Designing a minibinder against MobI(A/C)

The target was the conjugative transfer protein MobI(A/C) from an unclassified Haliea, possibly a single domain of it.

Target sequence: MTIHDKDPWYQSFRDLIAVEVSALREQTQSQVNYFWQQHHETHATRPYDEWGRLGLRLRDRSVVFGIEWYLNSYYGPRKKRVVVSKAVTLAADRSAKLAEVTSKLKAWELELTQSLEPQFTIVRRQLDEFVKMNLRAQIYVQRKQKLRSTNG

The site comprised target strand residues R57, R59, Y70, Y75 and V82 through K86, with loop residues G76, P77 and K79 through R81. Every structure and effect on binding described here came from computation, not experiment.

The 72-residue starting binder: GPTAEEVARAALAAVDSGEVPPEYREEILSYAREAASVTLERDSSDGYRLTAPDGRTLFVSDEYVEELRRRQ

Co-folded model of the target and the binder:
Amino acid sequence: MTIHDKDPWYQSFRDLIAVEVSALREQTQSQVNYFWQQHHETHATRPYDEWGRLGLRLRDRSVVFGIEWYLNSYYGPRKKRVVVSKAVTLAADRSAKLAEVTSKLKAWELELTQSLEPQFTIVRRQLDEFVKMNLRAQIYVQRKQKLRSTNG
Amino acid sequence: GPTAEEVARAALAAVDSGEVPPEYREEILSYAREAASVTLERDSSDGYRLTAPDGRTLFVSDEYVEELRRRQ
């Protein structure tokens, strides 16, 4: 990876990927914001025992970003609580394994996740394609650099 | 305000008192050990949230943090 960082072609390639990834990130961030808006509204208007159990975040990576659900476990009463989170893992088809946590979700929360997760799965698959393209570009740069060092 | 290590140790105290299940002890201890890489933020009107670089989070209410500070 560090060997490619100085190659001008590779930097131009990374810039093109970054534009596409940024567009997907903006789109996805709007949906994450919508989730938290609903989440905060329900916490403000519902009793503690009806609070949602899921959280949602974007995590930046070197080339792309991840879209992660996490499950919150609540311990203690509202005023004296500890909440521990655990990431919901992904299946091979890039969908979140929400079936593993469905029994812990509130009805409103389940509806919200069912409306959002299909699009997140699509975005994750699109991001995987950029990761694959970047890997191929790195291989190309390595081969190009090797040819130059043996010919020069 | 409190440090990330203080917040994590407040949660450890809740484990030791039996209020949080003991299987979380090592995970919560990891927040204290790695406090320099953990992000601390105020969350809601009544507690603190720690976020690890891997995306795990831990929320601890003010009352636990204040209890810890009184013991020190």

Its third strand paired with the target's backbone at R81, V83 and S85, flanked by a loop on target Y75 and its third helix on target K80. Below, residues are the binder's unless assigned to the target.

Trial 1 made E27D and L58Y, and predicted affinity fell far below the running best, the starting design. E27, in the second helix, had grazed target V84 and S85, and L58, in the third strand, target V82 through V84. The variant had no reliable pose. Tyrosine may have crowded the strand pairing, though neither change was isolated.

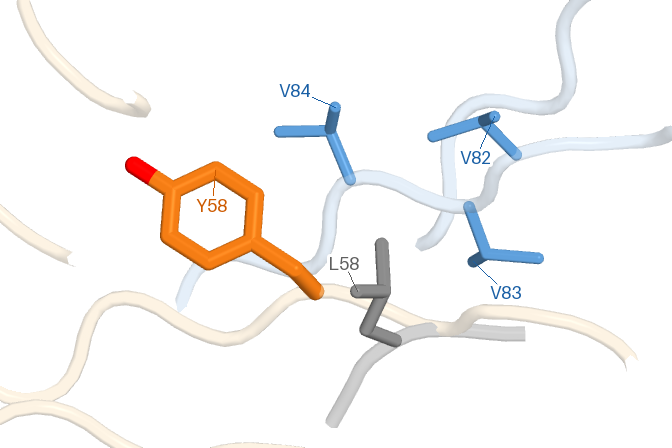
L58Y beside target V82, V83 and V84, with the old side chain gray, the new one orange and target residues blue. In every panel, a dashed line is a polar contact in that particular model; a bond that most other predictions lack is treated as absent in the text.

In trial 2, the computed verdict on P21F, D46H, F59L and E63K was sharply reduced binding. P21 had rested on target Y75, D46 had formed a salt bridge with target R81, F59 had covered target R81 and V83, and E63 had touched target K80. No convincing complex emerged. Losing acidic residues and adding lysine plausibly suited this positively charged loop poorly.

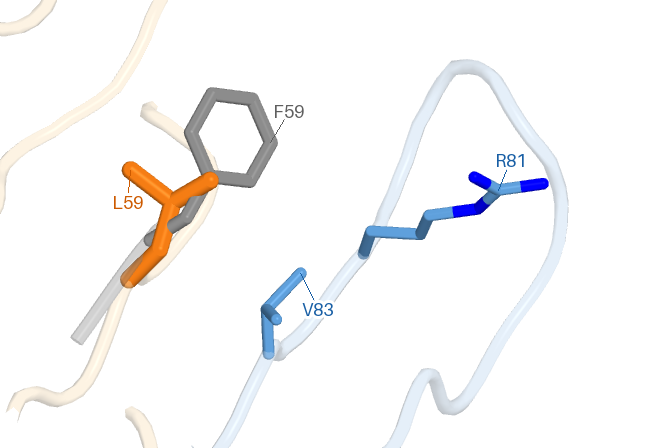
F59L with target R81 and V83.

Once trial 3 introduced E19Y, D46E, R56Y and E63D, predicted affinity was much lower. E19 and R56 had been marginal contacts, and no dependable pose remained. The changes at 46 and 63 preserved charge but altered reach, which may have mattered near target R81 and K80.

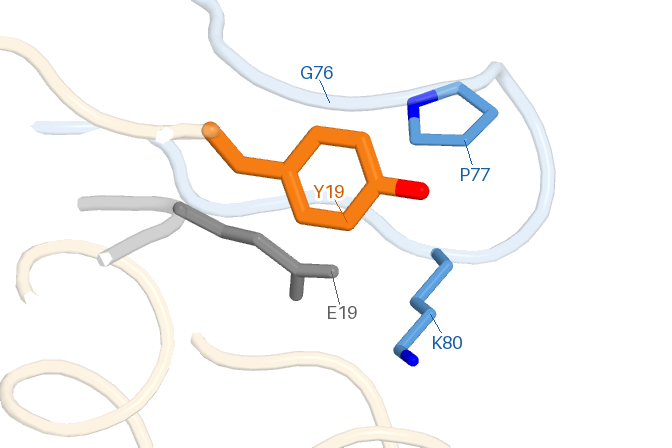
E19Y near target G76, P77 and K80.

Trial 4, D54H with L58V, was likely a wash for predicted binding and was not kept. H54 retained D54's hydrogen bond to target R59, which used the binder's backbone and so needed no particular side chain. V58 brushed the same target valines as leucine had. E19 gained a hydrogen bond to target G76, while T57 lost one to target S85.

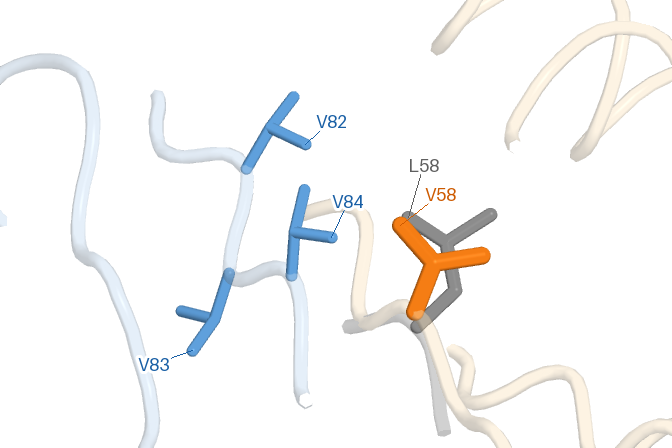
L58V beside target V82, V83 and V84.

Trial 5 brought V20Y and G55D, which greatly worsened modelled binding. V20 had nestled against target Y75 and V82, and G55's backbone had bonded to target R57. The variant could not be placed reliably. Tyrosine may have been too large, or the start of the strand may have needed glycine's flexibility.

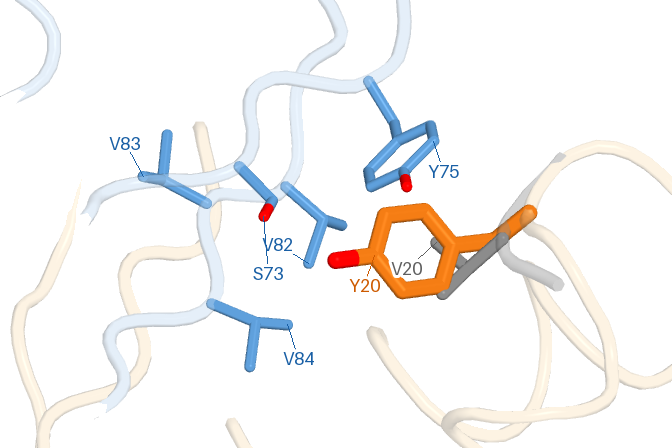
V20Y among target S73, Y75, V82, V83 and V84.

With F59L and V60N in place in trial 6, the binder was predicted to badly underperform the running best. F59 had paired its backbone with target V83 and packed on target R81 and V83, whereas V60 had hardly reached the target. No credible pose was found. Leucine lacks the ring's flat surface, and asparagine favors strands less than valine does, so either could have been responsible.

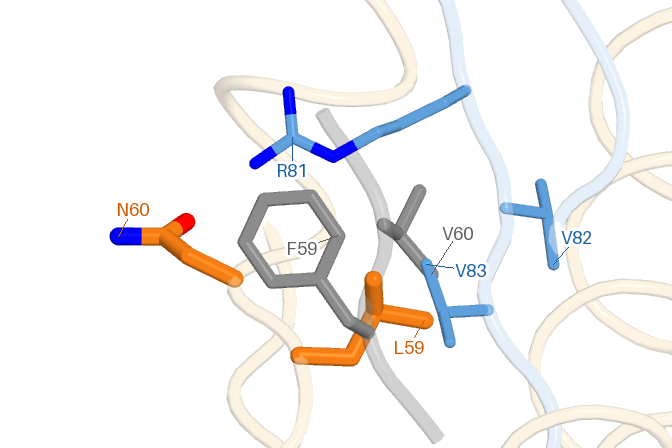
F59L and V60N, laid onto the earlier design's pose, with target R81, V82 and V83.

For A11P and F59A in trial 7, the affinity prediction was a steep decline, again without a trustworthy pose. Alanine removed the ring that had covered target R81 and V83. A11 had only skimmed target V82, but proline could have disrupted the first helix.

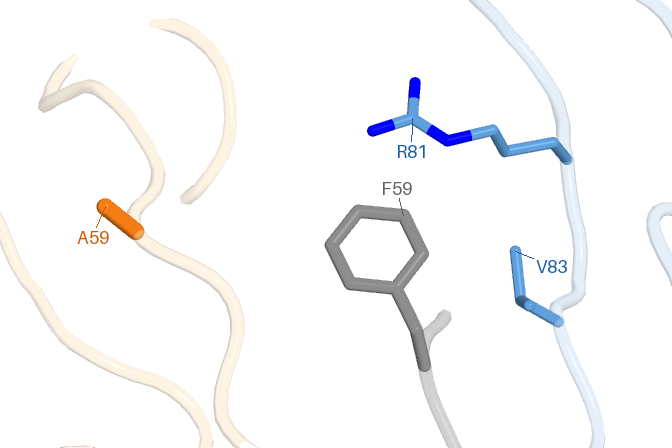
F59A, laid onto the earlier design's pose, with target R81 and V83.

The modelled verdict on trial 8, P21S, D46A, E63D and E67Y, was far weaker binding. The changes replaced the proline on target Y75, shortened E63, and removed the acids that had formed salt bridges with target R81 and K80. Poorer charge matching may explain why no clear pose remained.

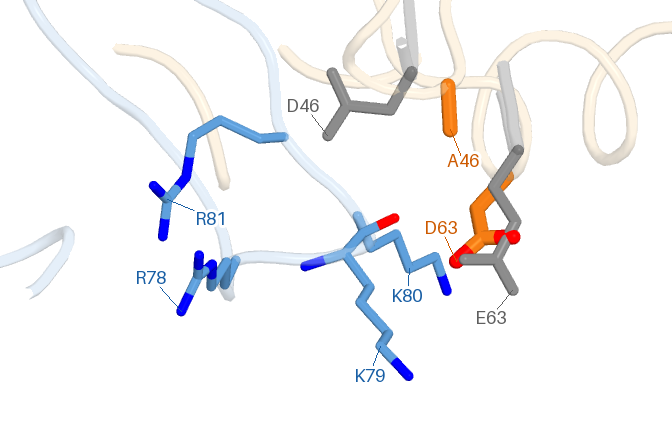
E63D and D46A near target R78, K79, K80 and R81.

Once D46L, P53A, Y64E and E67D were in the sequence in trial 9, computed affinity was far lower and the pose uncertain. Leucine could not replace D46's salt bridge, and glutamate lacked the ring Y64 had laid across target K80 through V82. P53's backbone bond to target R59 and E67's bridge to target K80 were also at stake.

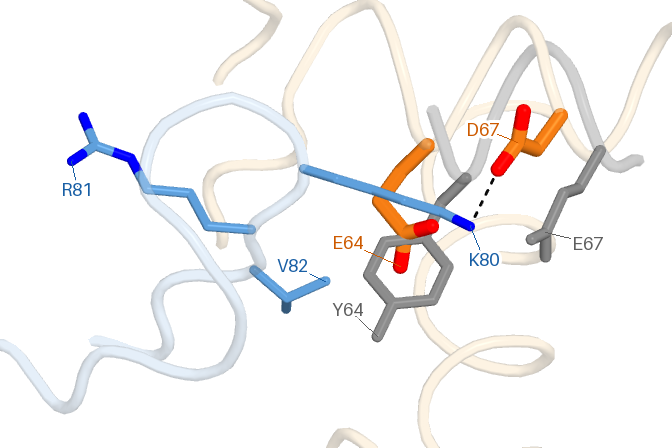
Y64E and E67D with target K80, R81 and V82.

Trial 10 combined P21L, Y24N, E63Y and Y64W, a likely improvement in predicted binding. L21 still packed on target Y75, and N24 kept tyrosine's hydrogen bond to that residue while giving up target V84. In the third helix, Y63 and W64 both lay against target K80, and W64 added a hydrogen bond to its backbone. Aromatic rings suit lysine's long hydrocarbon stem, which perhaps offset losing E67's salt bridge and P53's backbone bond. All four changes were carried forward, with no way to divide the credit.

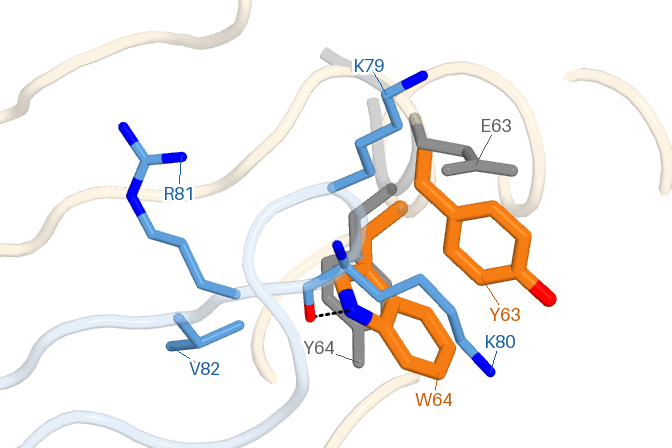
Y64W and E63Y around target K79, K80, R81 and V82.

Trial 11 brought A14G and L21I, which left predicted binding about the same and were not kept. G14 lost alanine's faint contact with target V82, and both I21 and N24 loosened from target Y75. Neighbors seemed to compensate: P22 packed on target Y75, A11 on target V82, and E19 formed a salt bridge with target K80.

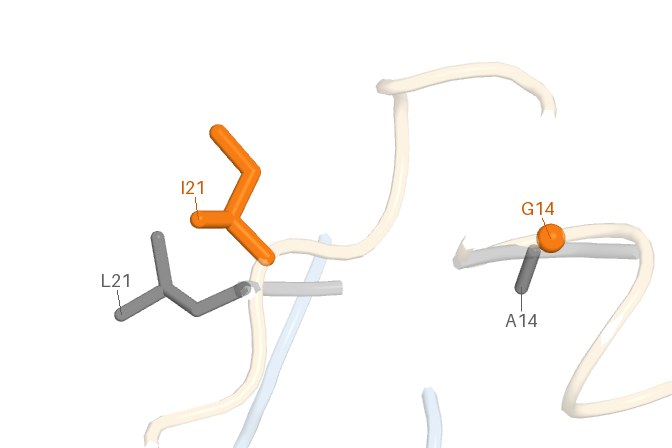
L21I and A14G, with the old binder laid onto the new pose and no target residue close enough to draw.

With E27R, R56Q, L58M and Y63H in trial 12, the modelled binder fell far short of the running best. The pose shifted: M58 left target V84 for target R143 and K146, Q56 bonded to target R143, and R27 met target L16. H63 had no steady contact, and D46's salt bridge disappeared. Arginine near target K86 might have been repelled, though the cause was not isolated.

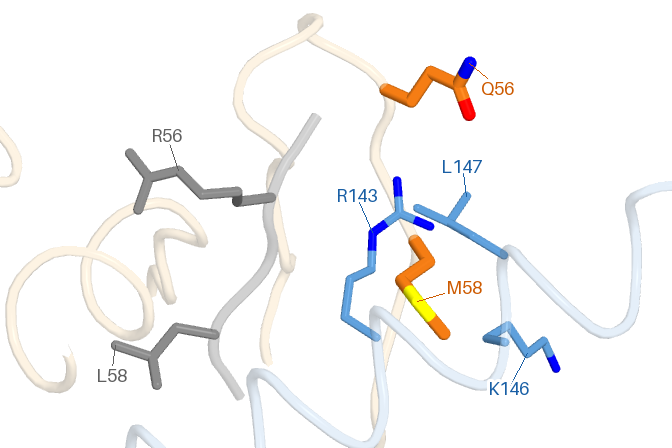
L58M and R56Q near target R143, K146 and L147, with the old binder laid onto the new pose.

For trial 13, with A11I, E19L, V20T and Y31V, the prediction was a large drop in affinity. L19 gained packing on target Y75, but the more polar T20 lost valine's contact with target V82. I11 remained peripheral, and position 31 had no steady target contact before or after. These modest differences did not fully explain the drop.

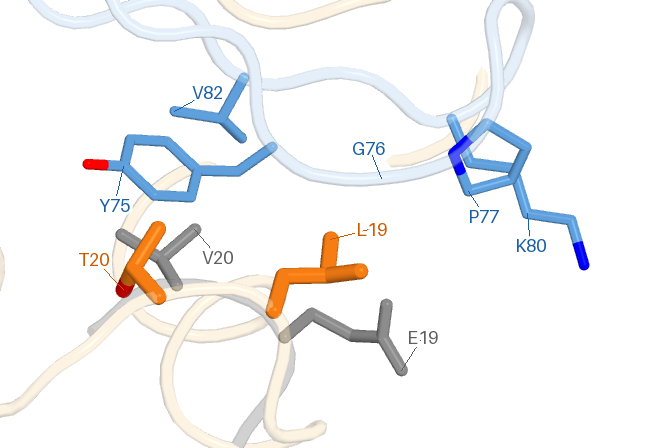
E19L and V20T with target Y75, G76, P77, K80 and V82.

The computed verdict on N24Y, T57Q, Y63A and W64F in trial 14 was greatly reduced binding, with no reliable pose. Tyrosine at 24 had been accommodated in the starting design, so the other changes were likelier causes. Alanine removed a ring from target K80, phenylalanine lacked tryptophan's hydrogen-bond donor, and glutamine replaced the threonine bonded to target S85.

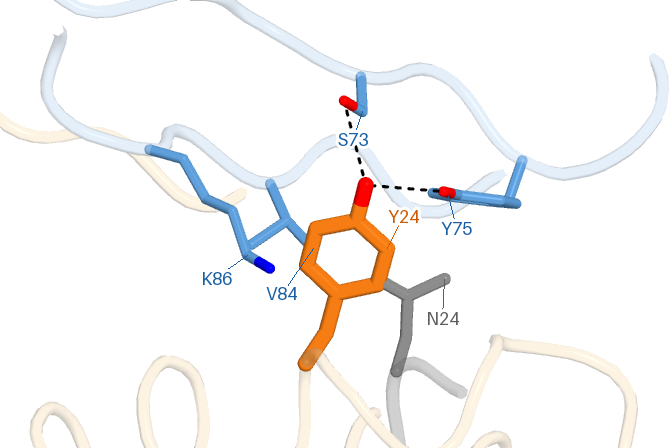
N24Y near target S73, Y75, V84 and K86.

Once trial 15 introduced E19D, N24Q, L58I and Y63I, predicted affinity was lower. D19 stayed peripheral, and Q24 preserved asparagine's contacts with target Y75. I58 added target V82 to leucine's packing on target V84, and I63 touched target K79 as well as K80. T57 lost a hydrogen bond while P53 regained one. The contacts gave no clear reason for the decline.

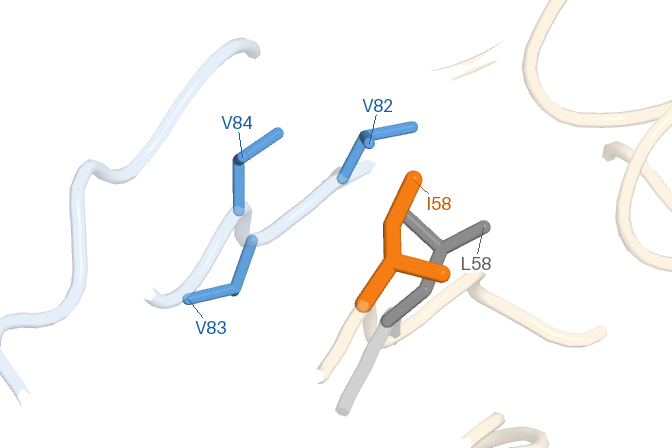
L58I beside target V82, V83 and V84.

Trial 16, R56Q with T57M, was likely an improvement in modelled binding. M57 gave up threonine's additional hydrogen bonds to target S85 but kept the backbone pairing and packed on target Y70 and S85. Methionine's long, flexible side chain suits an aromatic neighbor. Q56 made only light contact, though it removed a positive charge near target R57 and K86, and E27 gained a salt bridge with target K86. Both changes were carried forward, and either could have helped.

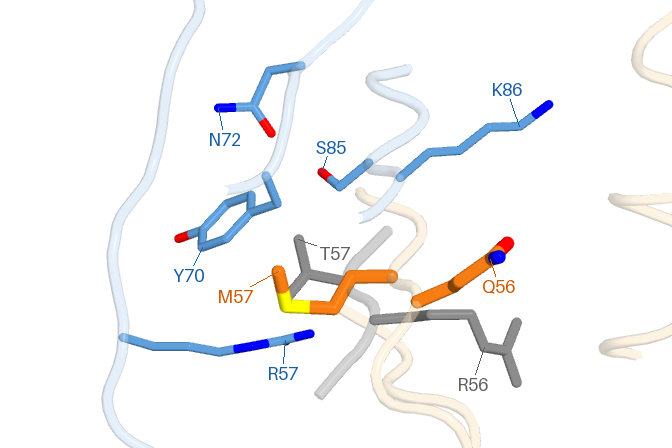
T57M and R56Q with target R57, Y70, N72, S85 and K86.

Trial 17 brought A14V, L21A, P53I and M57V, which greatly weakened predicted binding. V57 kept the backbone pairing but no longer packed on target Y70 or S85, consistent with a need for reach. A21 still touched target Y75, and I53 remained marginal. V14 packed on target V82 while V20 lost that contact, suggesting competition for space.

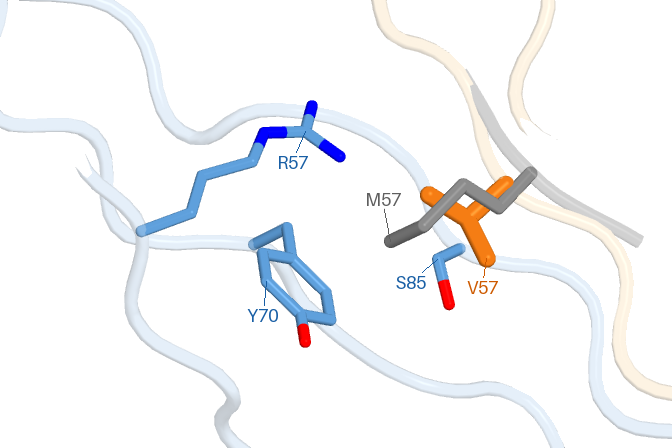
M57V near target R57, Y70 and S85.

The overall best was the design from trial 16, carrying P21L, Y24N, R56Q, T57M, E63Y and Y64W. It had a confidently modelled interface and was predicted to bind far better than the start.

Final sequence: GPTAEEVARAALAAVDSGEVLPENREEILSYAREAASVTLERDSSDGYRLTAPDGQMLFVSDYWVEELRRRQ

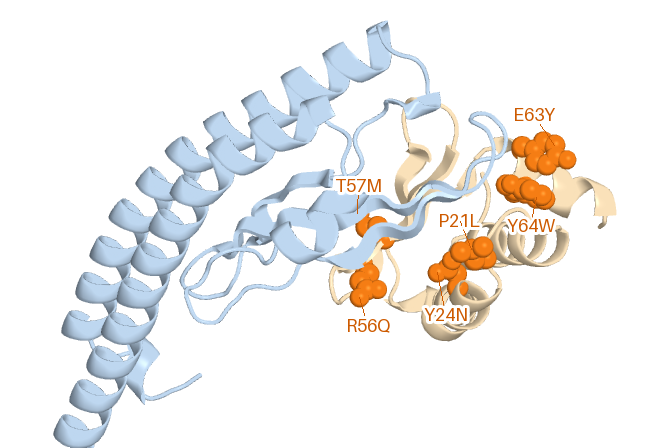
The final complex, with the target pale blue, the binder pale orange and side chains that differ from the start as orange spheres.

The predictions favored a binder that paired positions 57, 59 and 61 with the backbone of target S85, V83 and R81. Around that strand, they favored a long nonpolar side chain at 57 reaching target Y70, phenylalanine at 59, and aromatics at 63 and 64 against target K80, with tryptophan supplying a hydrogen bond. Target Y75 was served by compact valine at 20, a nonpolar residue at 21 and a hydrogen-bonding one at 24. Aspartate at 46 and glutamate at 27 complemented target R81 and K86.

Because changes always came in groups, the cautions are inferences. The predictions argued against replacing D46, V20 or F59, putting a bulky ring at 58, removing the rings at 63 and 64, or adding positive charge opposite this already basic surface.